The target is the bacterial sulfurtransferase TusB: MLHTVNKSPTESDKLETCLRFTQAGHAVLLIENAVYAALAESAMAGQWPDKSSGITVYVLTPDLAARGLLGRDLHPDIRQIDYPGFVRLVTENDVVQSW

The starting binder is a nanobody, numbered sequentially along its chain: EVQLVESGGGLVQPGGSLRLSCAASGRTSSIYIMAWFRQAPGQEREFVAGIMLVGGRTLYADSVRGRFTNSRDNSKNTLYLQMNSLRAEDTAVYYCAAILARPLGPGEVKITNVYWGQGTLVTVSS

Co-folded model of the target and the binder:
Amino acid sequence: MLHTVNKSPTESDKLETCLRFTQAGHAVLLIENAVYAALAESAMAGQWPDKSSGITVYVLTPDLAARGLLGRDLHPDIRQIDYPGFVRLVTENDVVQSW
Amino acid sequence: EVQLVESGGGLVQPGGSLRLSCAASGRTSSIYIMAWFRQAPGQEREFVAGIMLVGGRTLYADSVRGRFTNSRDNSKNTLYLQMNSLRAEDTAVYYCAAILARPLGPGEVKITNVYWGQGTLVTVSS
Repeated sequence: MLHTVNKSPTESDKLETCLRFTQAGHAVLLIENAVYAALAESAMAGQWPDKSSGITVYVLTPDLAARGLLGRDLHPDIRQIDYPGFVRLVTENDVVQSW
Repeated sequence: EVQLVESGGGLVQPGGSLRLSCAASGRTSSIYIMAWFRQAPGQEREFVAGIMLVGGRTLYADSVRGRFTNSRDNSKNTLYLQMNSLRAEDTAVYYCAAILARPLGPGEVKITNVYWGQGTLVTVSS
């Protein structure tokens, strides 16, 4: 299952809610303003799933670029992904949930 | 079932332009993403460009961004790829793809099928 989140934690609780519904094997993709949550300095520190959870968190590189964030330090467990990678995530998951 | 027919491939000099077309027919209302992929001899098929039908967001591989433009004609269910500033490394068979989905609820879709066209050859050679 692929979850997409497009709001920052300062705009809504959708990311926090999304993470409560994730399970092992799920992917979470941060897009649009949610990419701010991927910054190492964000308020999300300590709230991300650990590596043993089986949950993978991605941030969309084009949306980082559009916000001038490409050079910033990101949370170490969040993976950057490009548009080819996004399309691959969609086709590899049976269900896509937008938050 | 969705059927995809590509056209517009051909031989062009480096720096030239081509416009590819992909006509979609059948259950086109189920299409979630329409996309172009390409495959050069001895290479894996790679994503080139796409459009999400909901919202219209365009997606581009970094290798083509700024040179290729996706567009769509909703009245004809046709996806276009305008290719400018063509290079020898753009030589490939170009495939149209349709990724289909079914709604399950608010914001939730099930990905059902991927359909492919037969391909159109683009050759960039001096």

The site spans a helical face of TusB, including Tyr83, Phe86, Val87 and Val90, and a strand from Val95 to Ser98. The binder's CDR1, CDR2 and framework cover the helical face, while CDR3 pairs with the strand through backbone hydrogen bonds. All structures and outcomes here are computed, not measured. Each trial swaps binder residues in the current lead, initially the starting nanobody, and is compared with it.

The first trial puts glutamine in place of Arg57 and leucine in place of Gly107, and predicted affinity falls sharply. In the lead, Arg57 of CDR2 forms a salt bridge with the target's Asp63 and both packs against and hydrogen-bonds to its Tyr83. Gly107 of CDR3 bonds through its backbone to the target's Gln97 and Ser98. The variant has no reliable pose, and either swap could be responsible.

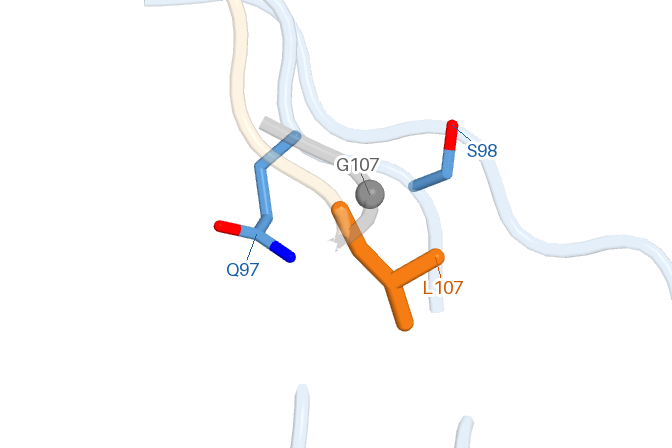
Leucine in place of Gly107 near the target's Gln97 and Ser98, with the old residue gray, the new one orange and target residues blue. Each close-up shows one of several predicted models, with close polar atoms joined by dashes; the text counts only contacts that most of the models share.

With tyrosine in place of Glu108 and serine in place of Lys110, the modelled hold on the target is essentially unchanged. Tyr108 keeps the packing on the target's Val95 and Gln97 and reaches its Met1, while the binder's Leu104 loses Val95. Serine, like lysine, only grazes the target's Asp94 and Val95. Neither swap is kept.

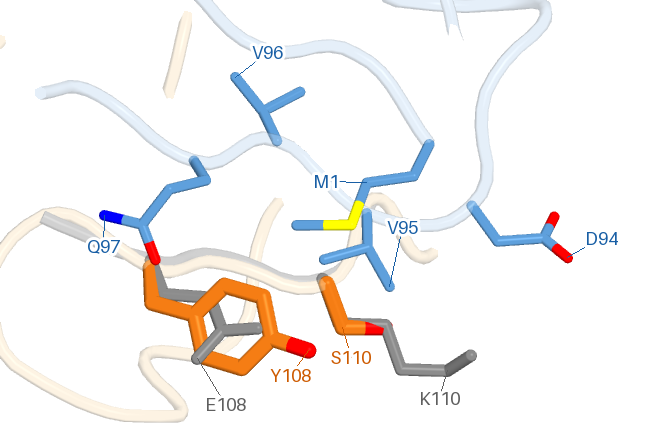
Tyr108 and Ser110 beside the target's Met1 and Asp94 to Gln97.

The variant with asparagine in place of Arg57, leucine in place of Ile99, isoleucine in place of Leu104 and proline in place of Val109 is predicted to bind far worse. No dependable pose emerges. In the lead, Ile99 and Leu104 rest on the target's Thr91 and Val95, and Val109 pairs backbones with its Val96. Proline lacks an amide hydrogen and could break that pairing, but losing Arg57's charge is also plausible as a cause.

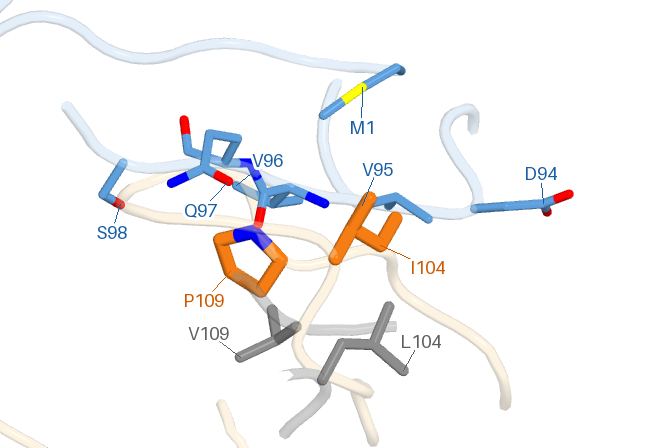
Pro109 and Ile104, laid onto the earlier pose, near the target's Asp94 to Ser98.

Next come phenylalanine in place of Leu59, asparagine in place of Leu104, arginine in place of Gly107 and methionine in place of Glu108, and the computed result is a loss in binding. Phe59, Arg107 and Met108 add packing on the target's Val87, Ser98 and Met1, respectively, while polar Asn104 nearly lets go of its Val95. That lost hydrophobic contact may matter, but no swap is isolated. Extra contacts need not mean a better design.

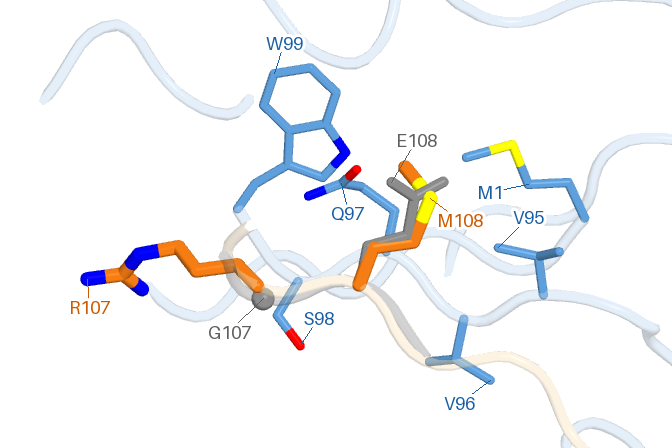
Arg107 and Met108 beside the target's Met1 and Val95 to Trp99.

Arginine in place of Tyr32, together with lysine in place of Arg57, strongly disfavors predicted binding, leaving no credible pose. Tyr32 of CDR1 normally covers the target's nonpolar Val90, an unlikely partner for a charge. Lysine keeps the charge at 57 but lacks arginine's flat, hydrogen-bonding head. Either could explain the loss.

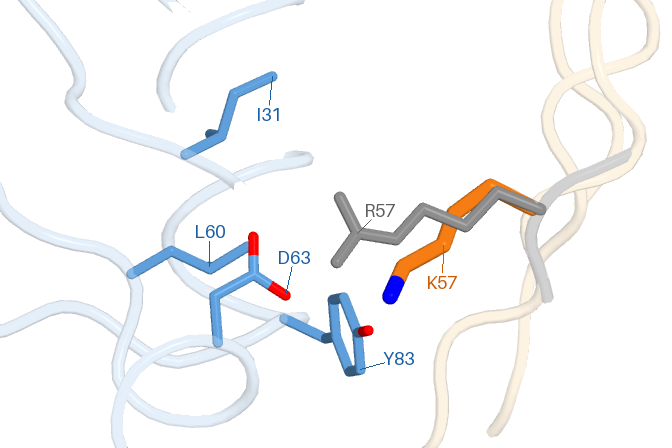
Lys57, laid onto the earlier pose, near the target's Leu60, Asp63 and Tyr83.

For the binder carrying methionine in place of Leu53, modelled association is favored over the current lead. Neither side chain at this CDR2 position touches the target consistently, so contacts do not explain the gain. This variant becomes the lead.

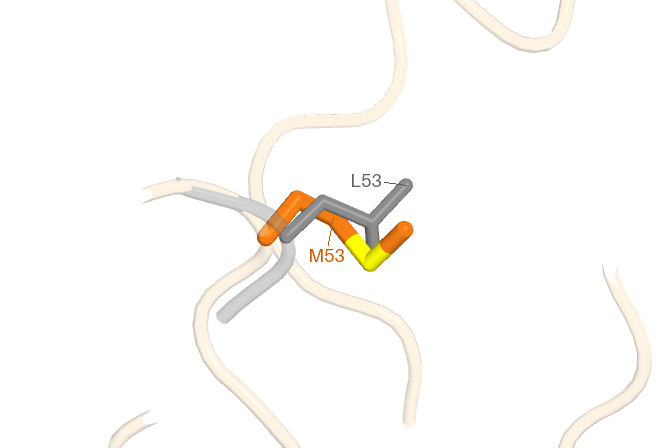
Methionine in place of Leu53, with no target residue close enough to draw.

Here is what aspartate in place of Tyr32 and tyrosine in place of Leu59 do: they lower predicted affinity greatly. Aspartate would put a charge against the target's Val90, and tyrosine a bulkier ring where leucine meets its Tyr83 and Phe86. With no trustworthy pose, both explanations remain guesses.

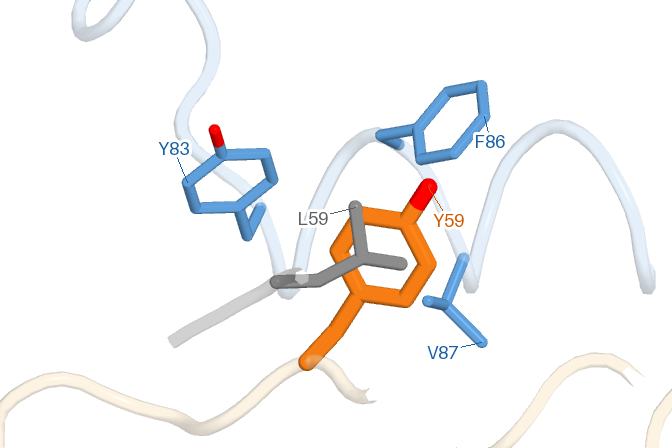
Tyr59 with the target's Tyr83, Phe86 and Val87.

With arginine in place of both Glu108 and Lys110, the predicted hold tightens, and both swaps join the lead. Arg108 packs on the target's Met1 as well as Val95 and Gln97, while Arg110 still only brushes its Asp94 and Val95. A more positive loop may suit the acidic Asp94, though this trial cannot divide the credit.

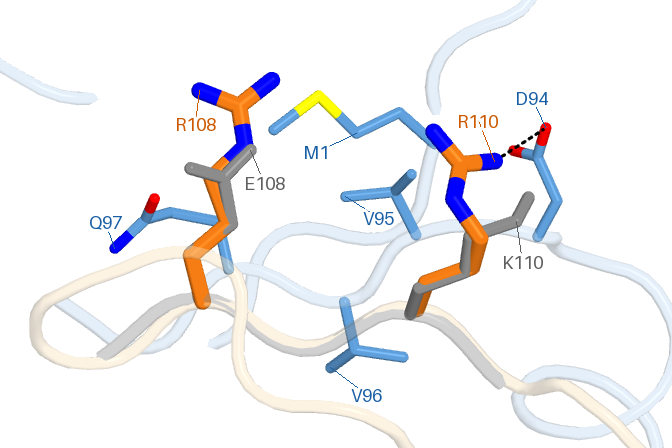
Arg108 and Arg110 beside the target's Met1 and Asp94 to Gln97.

The variant with arginine in place of Met52 is expected to bind much worse. Methionine in this CDR2 position lies against the target's Phe86, whereas arginine finds no lasting contact. The ring apparently prefers an uncharged, hydrophobic partner.

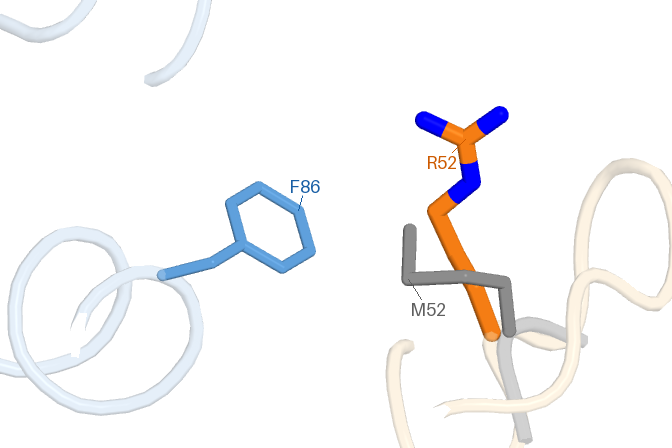
Arg52 near the target's Phe86.

Binding is next examined with tyrosine in place of Met52, proline in place of Val54, aspartate in place of Thr58 and threonine in place of Leu100, and the prediction is a gain. Tyr52 keeps the contact with the target's Phe86, now ring against ring. Asp58 only skims the target's Tyr83, as threonine did, and positions 54 and 100 make no steady contact. The binder's Arg108 also gains a hydrogen bond to the target's Gln97. No swap can be credited alone, and all four are carried forward.

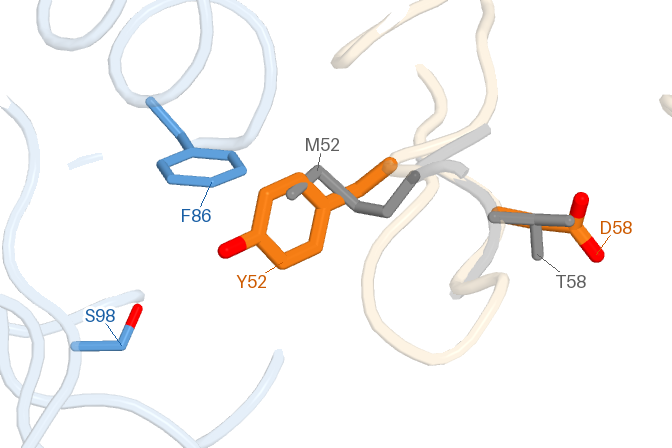
Tyr52 and Asp58, with the target's Phe86 and Ser98.

Lysine in place of Ile111, in CDR3, disfavors modelled binding. It preserves the backbone bond to the target's Asp94 but trades packing on Val90 and Val96 for Thr91. The binder's Arg57 also loses its hydrogen bond to the target's Tyr83. The two valines probably need a hydrophobic side chain against them.

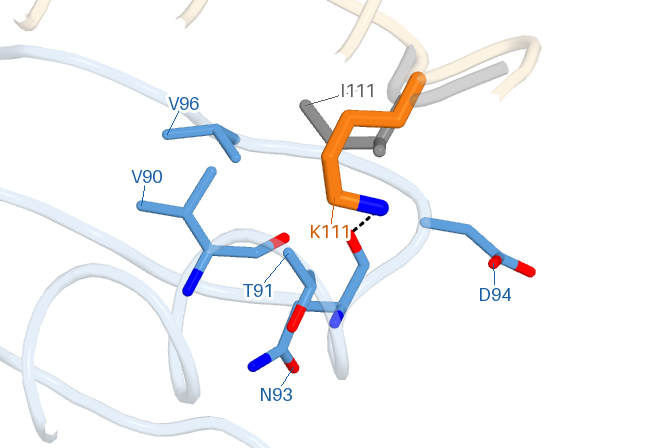
Lys111 among the target's Val90, Thr91, Asp94 and Val96.

With phenylalanine in place of Tyr52, predicted association is on par with the current lead. Both rings pack on the target's Phe86, suggesting that the hydroxyl adds little. Tyrosine stays.

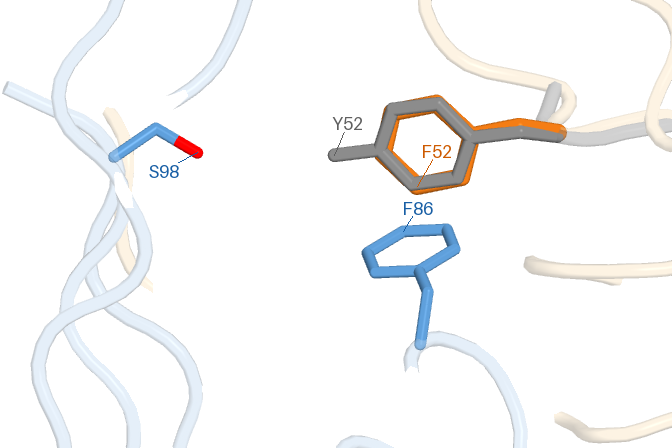
Phe52 with the target's Phe86 and Ser98.

Valine in place of Leu59, arginine in place of Gly107, histidine in place of Arg108 and serine in place of Val109 together lower predicted affinity steeply. Shorter valine might fall short of the target's Tyr83 and Phe86, and serine might weaken the packing Val109 now makes on its Val96. Without a convincing pose, the cause stays open.

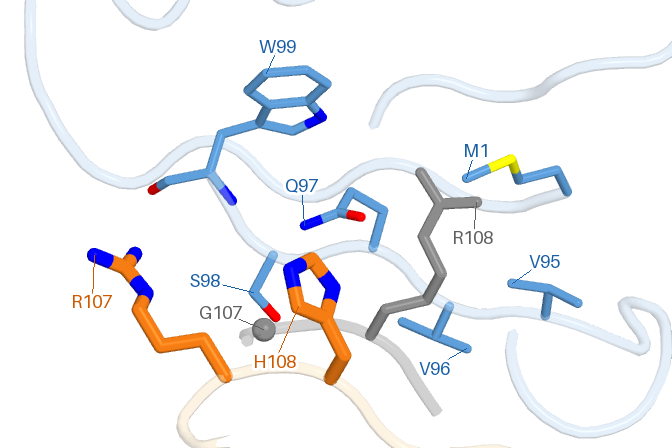
His108 and Arg107, laid onto the earlier pose, near the target's Met1 and Val95 to Trp99.

With glutamate back in place of Arg108, the computed hold is about the same, and the lead stands. Packing on the target's Val95 and Gln97 persists. Arginine's hydrogen bond to Gln97 goes, but the binder's Pro106 backbone makes one. This indifference to charge hints that the earlier paired gain owed more to Arg110, although the lead has changed since.

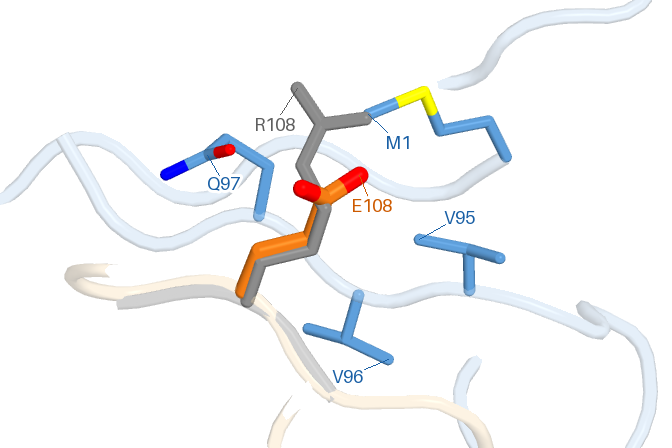
Glu108 beside the target's Met1 and Val95 to Gln97.

The variant with only tyrosine in place of Leu59 is predicted to bind far worse. Tyr59 still packs on the target's Tyr83 and Phe86, but the binder's Arg57 loses both its hydrogen bond and its packing with Tyr83. New contact between the binder's Phe47 and that residue does not compensate. The larger ring seems to disturb its neighbor's fit.

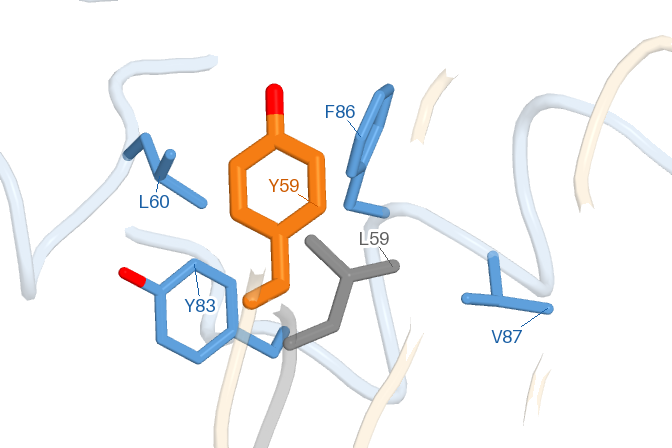
Tyr59 with the target's Leu60, Tyr83, Phe86 and Val87.

For glutamate in place of Ile33 and lysine in place of Arg57, the modelled result is a large loss in binding, with no reliable pose. In the current lead, Ile33 of CDR1 packs on the target's Val90, and Arg57 bridges its Glu32 as well as Asp63. A charge beside the valine or a weakened arginine network could each be costly.

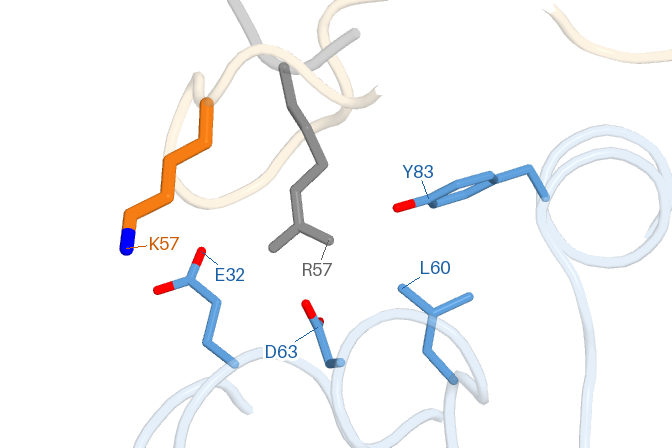
Lys57, laid onto the earlier pose, near the target's Glu32, Asp63 and Tyr83.

Leucine in place of Arg108 has a roughly neutral influence on predicted binding. It too packs on the target's Val95 and Gln97, and the binder's Pro106 backbone again bonds to Gln97. The position appears to need packing more than any particular charge. Arginine stays.

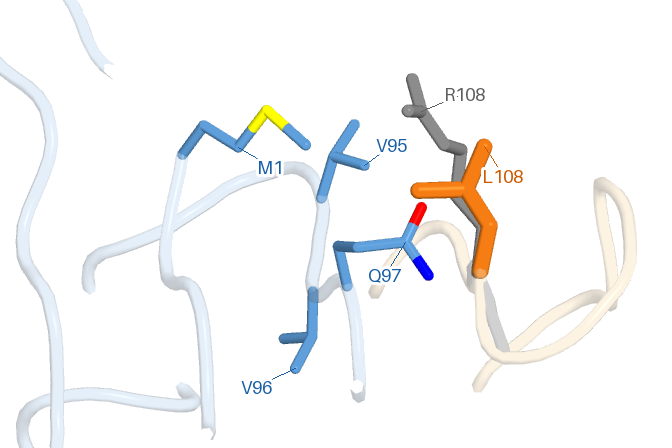
Leu108 beside the target's Met1 and Val95 to Gln97.

The best design carries Tyr52, Met53, Pro54, Asp58, Thr100, Arg108 and Arg110, and is predicted to bind far better than the start: EVQLVESGGGLVQPGGSLRLSCAASGRTSSIYIMAWFRQAPGQEREFVAGIYMPGGRDLYADSVRGRFTNSRDNSKNTLYLQMNSLRAEDTAVYYCAAITARPLGPGRVRITNVYWGQGTLVTVSS

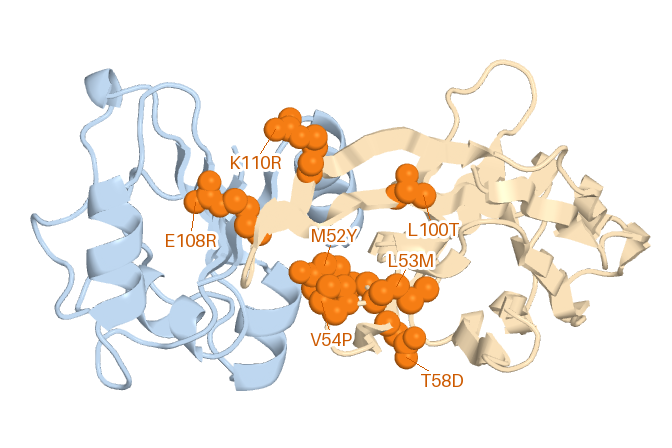
The final complex, with the target pale blue, the binder pale orange and side chains that differ from the start as orange spheres.

On TusB's helical face, the predictions favor hydrophobic cover: an aromatic ring or methionine at binder position 52 against the target's Phe86, leucine at 59 against its Tyr83 and Phe86, and Phe47 against its Pro84 and Val87. The binder's Tyr32, Ile33 and Ile111 cover the target's Val90. They also favor keeping Arg57 for the target's Glu32, Asp63 and Tyr83: every variant replacing it fares far worse, though always alongside other swaps.

Along the strand, the models favor preserving the backbone bonds of the binder's Gly107, Val109 and Ile111, with Leu104 on the target's Val95. Arg110 forms a salt bridge with the target's Asp94 in the final model, while binder position 108 accepts arginine, glutamate or leucine. The clearest swaps to avoid are arginine at 52, tyrosine at 59 and lysine at 111. Charges at 32 or 33 and proline at 109 are also suspect, though tested only in combination.